User: What surface does this minibinder cover on its target, glycine cleavage system protein H from Oceanobacillus halophilus?

Target: MKLDWRGCMVRDNWKVTGDGLWIAKTMKGCRIGFTPKVVAKMGNIRFMELLTIGEIEEGEPLLIVETLKAVHEISVPISGEIVSINKKVFESPELLTDQAWIIQMTNVKDMEYQKLPDYKQVEWQIG

Starting binder: SRVYEEFAEFLERQARSDPEAARKAAEMRRVLEEAKRDPDAAERLMRRHREEYREHYLAFLDSLQ

The predicted pose of the binder on its target:
Amino acid sequence: MKLDWRGCMVRDNWKVTGDGLWIAKTMKGCRIGFTPKVVAKMGNIRFMELLTIGEIEEGEPLLIVETLKAVHEISVPISGEIVSINKKVFESPELLTDQAWIIQMTNVKDMEYQKLPDYKQVEWQIG
Amino acid sequence: SRVYEEFAEFLERQARSDPEAARKAAEMRRVLEEAKRDPDAAERLMRRHREEYREHYLAFLDSLQ
């Protein structure tokens, strides 16, 4: 993980989705988390619940997130296989930030990944 | 959803040594049967009783890794 002078993740080759997820490519697949805008919009998260494991197709339900305002259903943005979850985020979802990954996937479809917008194109939206 | 079926299976594996898991497994199985007619039933159970299920749910997530 590469950090800038503020201690924040450097996101040079990351992707973003229309639903406000970031996707960071790894050696074997990718990691997925929430963008700063979505974290700010959701506010205080009460719990997160995983809806699927293993093989999944783009658009299938991934997570339920309950906040003080609403219940959000988050769809998976890319086809592949979910192989791990960030237990710390599920244990303490109220501490979630845009720097935390939520799930890790392998065997992701590269063509689906490449079609996504680059994260740097929307980086200034958080300011 | 497939994850709730797997959670019920996890609870059933714990039931031999954990009476709380046995009770929760039975409740989840009843709700999964209801879910055939009402697909949101398991989600409503977890949302309504999240604190009661929290420790077992986190252990279940840990078992997936």
């Amino acid at each position: 993980m590469k950090l800038d002078w503020r201690g924040c993740m450097v996101r040079d080759n990351w992707k973003v989705t229309g639903d406000g997820l970031w996707i960071a490519k790894t050696m074997k697949g990718c990691r997925i988390g929430f963008t700063p805008k979505v974290v700010a919009k959701m506010g205080n998260i009460r719990f997160m619940e995983l809806l699927t494991i293993g093989e999944i197709e783009e658009g299938e339900p991934l997570l339920i997130v309950e906040t003080l305002k609403a219940v959000h259903e988050i769809s998976v943005p890319i086809s592949g296989e979910i192989v791990s979850i960030n237990k710390k985020v599920f244990e303490s979802p109220e501490l979630l930030t845009d720097q935390a990954w939520i799930i890790q996937m392998t065997n992701v479809k590269d063509m689906e990944y490449q079609k996504l917008p680059d994260y740097k194109q929307v980086e200034w939206q958080i300011g | 959803s497939r994850v709730y079926e797997e959670f019920a299976e996890f609870l059933e594996r714990q039931a031999r040594s954990d009476p709380e898991a046995a009770r929760k497994a039975a409740e989840m199985r009843r709700v999964l049967e209801e879910a055939k007619r009402d697909p949101d039933a398991a989600e409503r159970l977890m949302r309504r009783h999240r604190e009661e299920y929290r420790e077992h749910y986190l252990a279940f997530l840990d078992s997936l890794q």

Expert: It covers the target's strands and loop around R46 to I53, nearby I64, E66 and V71, and the stretch from I85 to E91. Hydrophobic side chains mingle there with charged ones. The binder uses its N-terminal end and its third helix. Every structure and binding effect here is computed rather than measured.

User: Taking the starting binder as the template, the best design so far, what does the swap Y57I do?

Expert: Predicted binding is much weaker. Y57, in the third helix, rests against target E49 and hydrogen-bonds to the backbone of target L50. Isoleucine has neither ring nor hydroxyl, and the candidate finds no reliable placement.

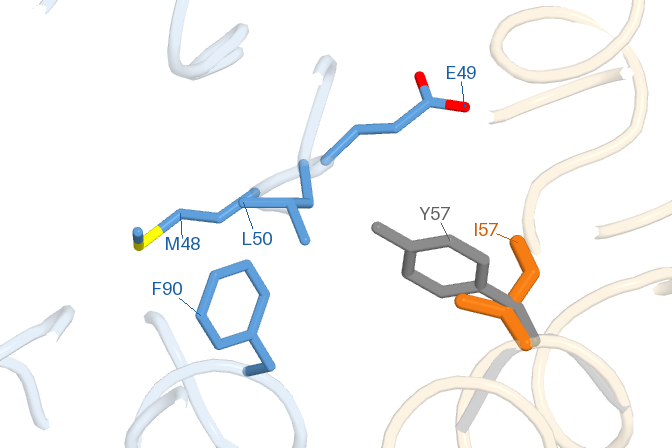
Y57I overlaid on the template's pose near target E49, L50 and F90, with the old side chain gray, the new orange and target residues blue. Only one of the repeated predictions is pictured each time, with dashes for its possible hydrogen bonds; some don't hold up in repeat predictions, and the text doesn't count them.

User: And E6D, in the first helix?

Expert: Computed binding is about unchanged. E6 lies against target I53, which the shorter aspartate only grazes, so that contact seems to matter little. The template stays.

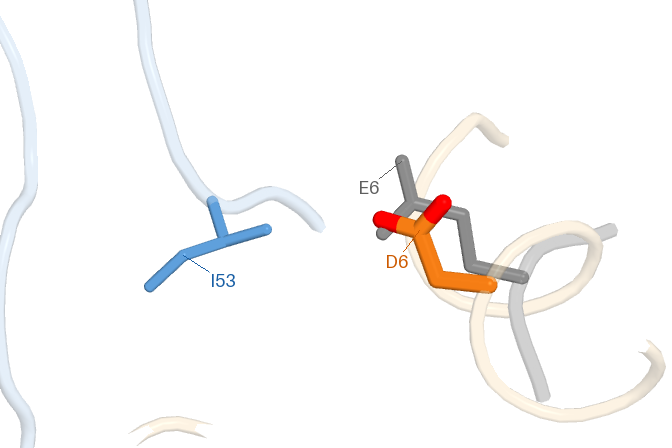
E6D beside target I53.

User: What about L61T?

Expert: It ranks far lower, with no dependable pose. L61, in the third helix, sits against target I85 and F90. Threonine is smaller and more polar, probably a poor match for that hydrophobic patch.

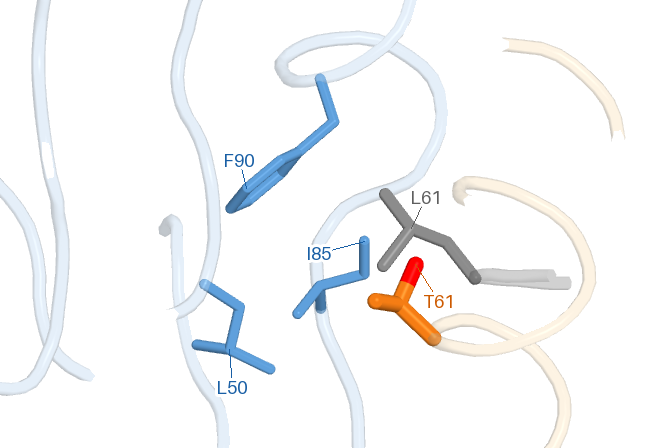
L61T with target L50, I85 and F90.

User: How does Y4R fare?

Expert: The modelled interaction gets stronger, making this the template. Y4, in the first helix, hydrogen-bonds to target E49 and touches target L51. Arginine gives up L51 but forms a salt bridge with E49, as binder R50 now does too. Charge pairing plausibly explains the gain.

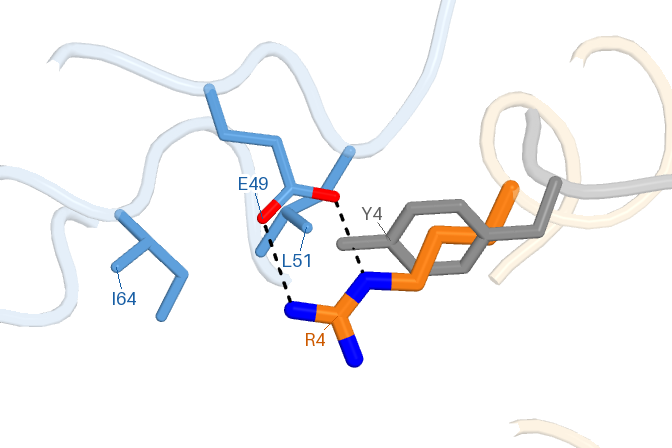
Y4R with target E49, L51 and I64.

User: What happens with D40G/R48E/H49K?

Expert: Computed binding goes up sharply, and all three swaps are carried forward. None of these third-helix positions steadily touches the target, before or after. Elsewhere, binder E43 and M46 regain contact with target I64 and E49 respectively, while binder R50 loses its salt bridge. The contacts don't explain the gain, and no single swap can be credited.

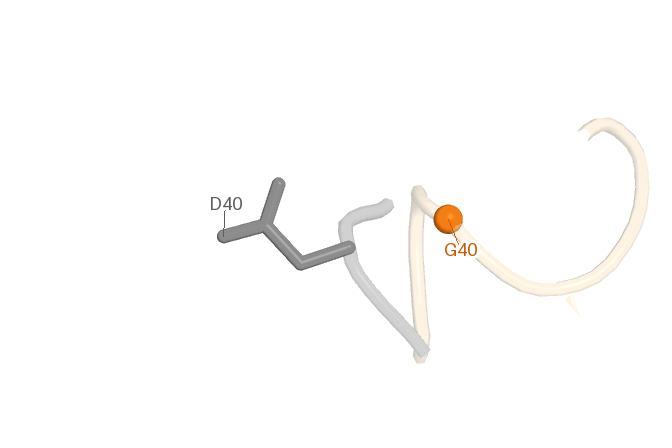
D40G, with no target residue close enough to draw.

User: And Y57G?

Expert: Predicted binding is far weaker, and no convincing pose emerges. Glycine removes the side chain that meets target E49 and L50, and it also tends to destabilize helices.

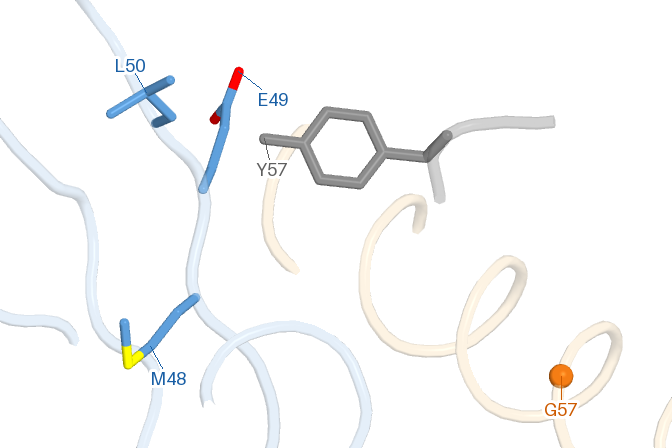
Y57G overlaid on the template's pose near target M48, E49 and L50.

User: What does R47Q do?

Expert: It is computed to be strongly unfavorable. Binder R47, in the third helix, lies against target E66 and V71. Glutamine hardly reaches either, which suggests it is too short and polar to cover this spot.

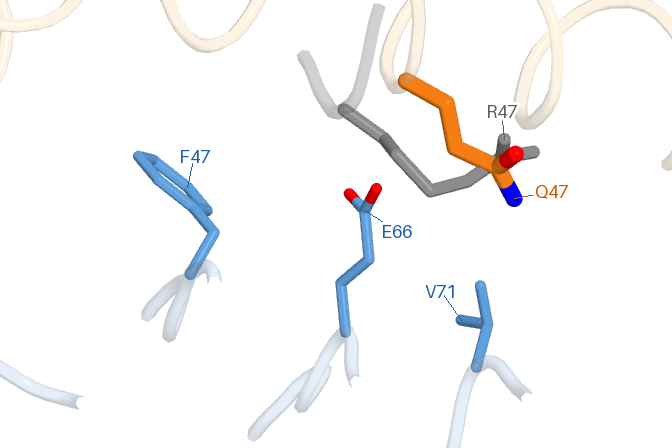
R47Q with target F47, E66 and V71.

User: How about V3I?

Expert: It ranks about level, so the template stands. Both side chains nestle against target L50 through I53 from the first helix, and the extra carbon finds no new partner.

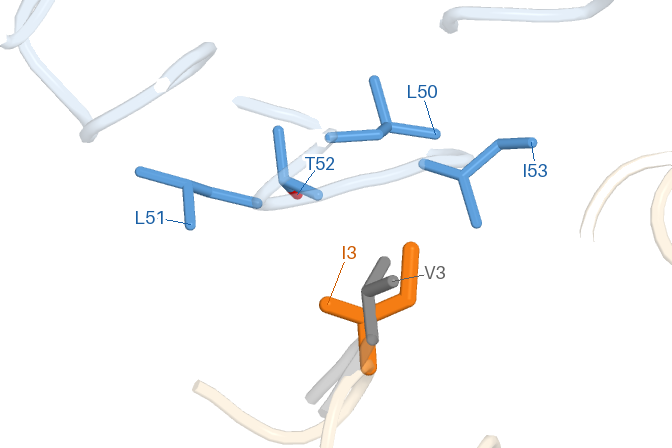
V3I along target L50, L51, T52 and I53.

User: And Y57L?

Expert: Computed binding goes down steeply, again without a trustworthy pose. Leucine cannot make tyrosine's hydrogen bond to target L50, and hydrophobicity alone appears insufficient here.

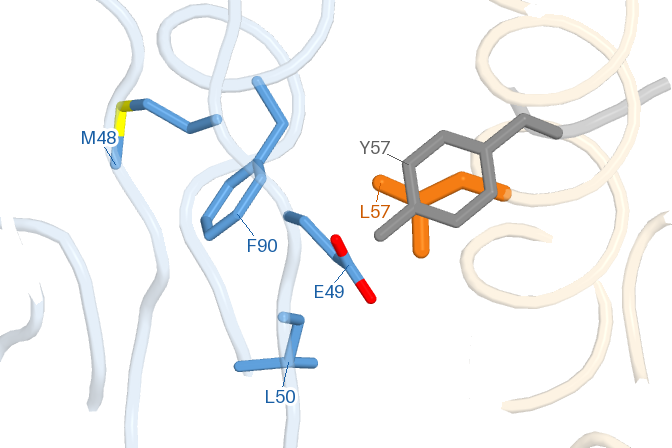
Y57L overlaid on the template's pose near target E49, L50 and F90.

User: What comes of S1V/M46N/Q65F?

Expert: The modelled interaction gets much weaker. At the binder's N-terminus, valine loses serine's hydrogen bond to the target L51 backbone. In the third helix, N46 trades methionine's packing on target F47 and E49 for a hydrogen bond to E49. At the C-terminus, F65 spreads beyond target I85 onto L50, I53 and I82 to S84. That broader contact doesn't rescue the candidate, and the blame can't be apportioned.

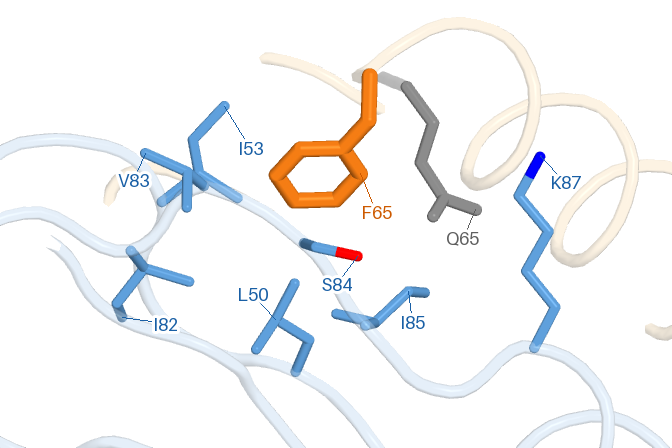
Q65F with target L50, I53 and I82 through I85.

User: How does R47K compare?

Expert: Predicted binding is weaker. Lysine keeps the positive charge and still touches target E66, but lets go of target V71. Charge alone apparently can't replace arginine's broader side chain.

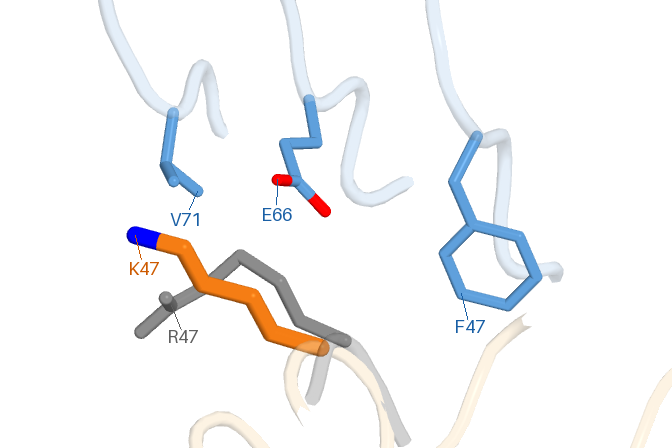
R47K with target F47, E66 and V71.

User: And R47Y?

Expert: This candidate ranks higher and becomes the template. Tyrosine keeps target E66 and exchanges V71 for target R46 and F47, while binder Y57 also reaches F47. Covering that exposed aromatic ring may matter more than carrying a positive charge.

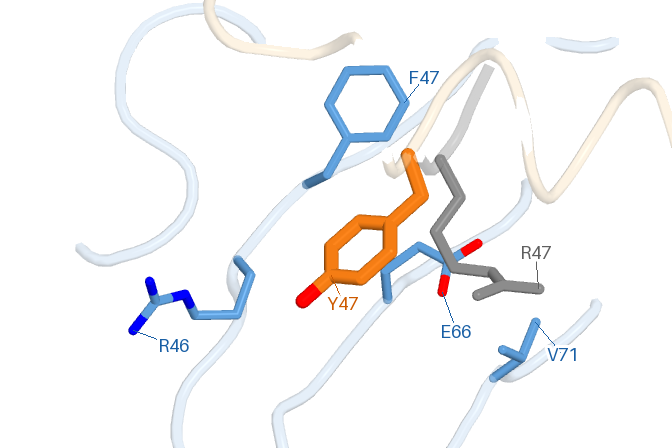
R47Y with target R46, F47, E66 and V71.

User: What about Y57F?

Expert: Computed binding goes down. Without the hydroxyl, the hydrogen bond to target L50 is gone, and the ring no longer rests steadily on target F47 and E49. A pose survives, unlike with isoleucine, leucine or glycine, so the ring probably helps while the hydroxyl holds it in place.

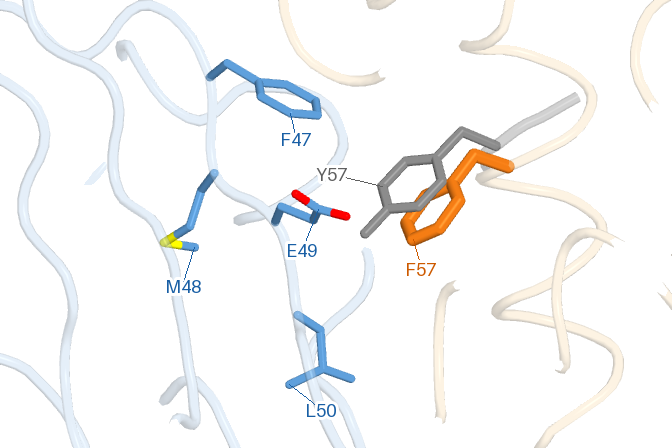
Y57F with target F47, E49 and L50.

User: What does R4Y do on this template?

Expert: It is computed to be very unfavorable. Tyrosine touches and hydrogen-bonds to target E49, but the salt bridge disappears. This supports the inference that E49 prefers a positive partner at binder position 4.

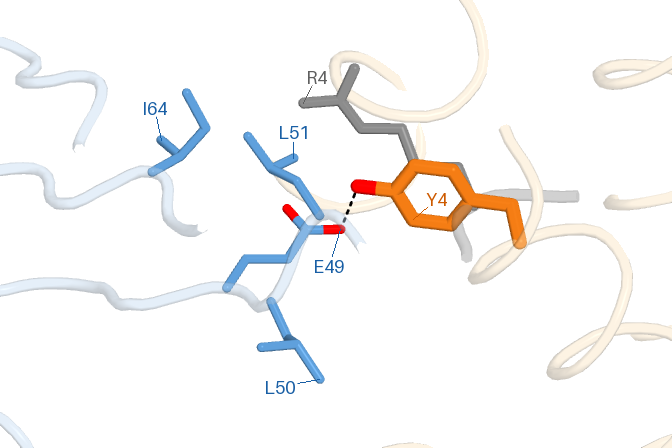
R4Y with target E49, L51 and I64.

User: And Y47L?

Expert: Predicted binding is much the same, and tyrosine stays. Leucine keeps target F47 and E66, trading target R46 for V71. Hydrophobic bulk seems sufficient here, aromatic or not.

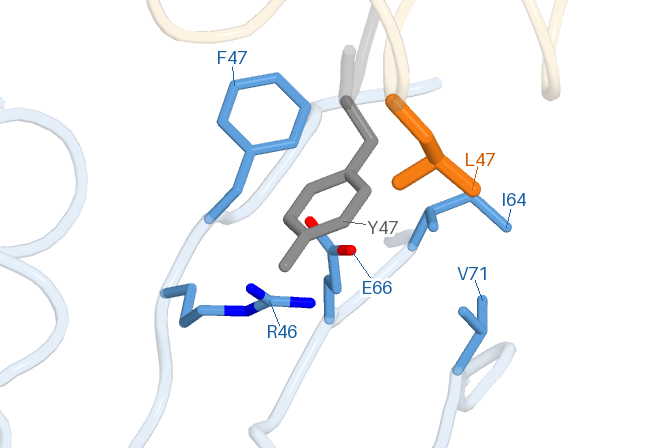
Y47L with target R46, F47, E66 and V71.

User: How does D18S/E43R/Y47R fare?

Expert: It ranks far lower. Binder position 18, in a loop, has no steady target contact either way. In the third helix, R43 removes E43's like-charge pairing with target E66 and touches target I64 as well as V71. Binder R47 forms a salt bridge with E66 but sits near the target's positive R46, and binder M46 loses its packing. Repulsion could contribute, but the swaps can't be separated.

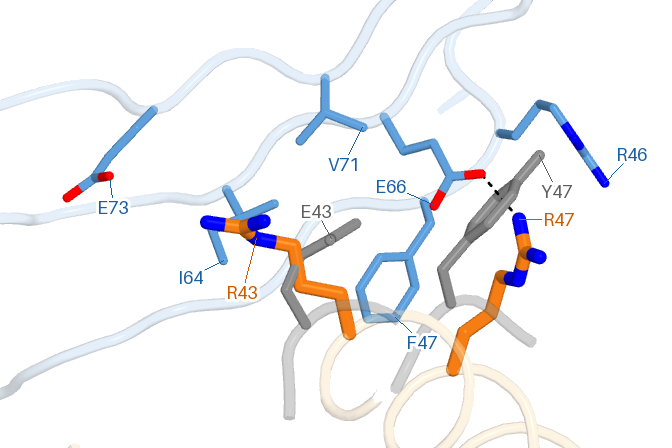
E43R and Y47R with target R46, F47, I64, E66 and V71.

User: What about L58W?

Expert: The modelled interaction gets weaker. L58, in the third helix, lies against target K87 and E91. Tryptophan keeps only E91, and binder R54 loses its hydrogen bond to the E91 backbone. The large ring may crowd this edge.

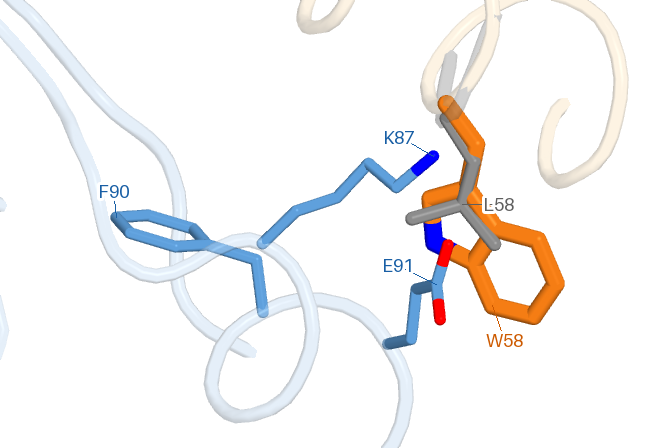
L58W with target K87, F90 and E91.

User: And E43D/R50K/L64I?

Expert: Predicted binding is much weaker. Among these third-helix swaps, D43 no longer reaches target V71. K50, like arginine, touches target F47 near R46, and binder I64, like leucine, touches target I53. Binder Y47 also slips off target R46 and F47. That lost packing may be the cost, though no swap is isolated.

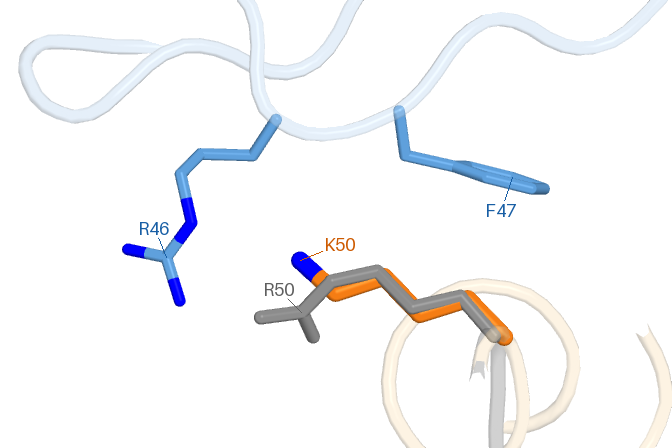
R50K with target R46 and F47.

User: Which design is best overall, and what does this target want?

Expert: The best carries Y4R/D40G/R47Y/R48E/H49K. It ranks far higher than the start, and its interface is confidently predicted.

Best binder: SRVREEFAEFLERQARSDPEAARKAAEMRRVLEEAKRDPGAAERLMYEKREEYREHYLAFLDSLQ

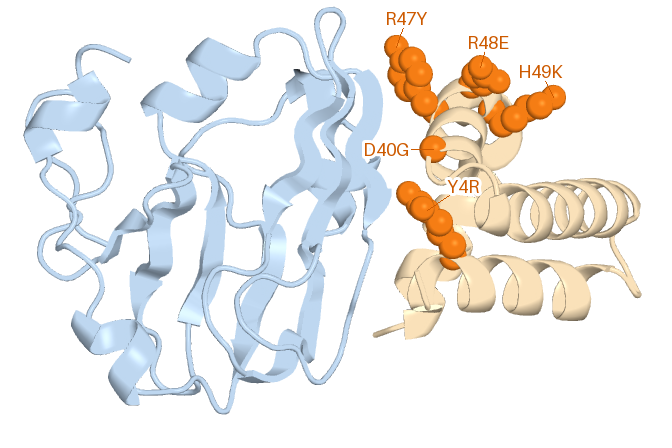
The whole final complex, target pale blue and binder pale orange, with side chains that differ from the start as orange spheres.

The predictions favor tyrosine at binder position 57, bonding to the target L50 backbone, and arginine at 4, pairing with target E49. They favor tyrosine or leucine at 47 against target F47, leucine over threonine at 61 against target I85 and F90, and leucine over tryptophan at 58 beside target K87 and E91. Binder G40, E48 and K49 are favorable as a set, for unclear reasons, while positions 3 and 6 tolerate the conservative swaps tried.

The changes they argue against are replacing the binder's Y57, even with phenylalanine, losing the positive charge at 4, putting glutamine or lysine at 47, making 61 small and polar, and enlarging 58 to tryptophan.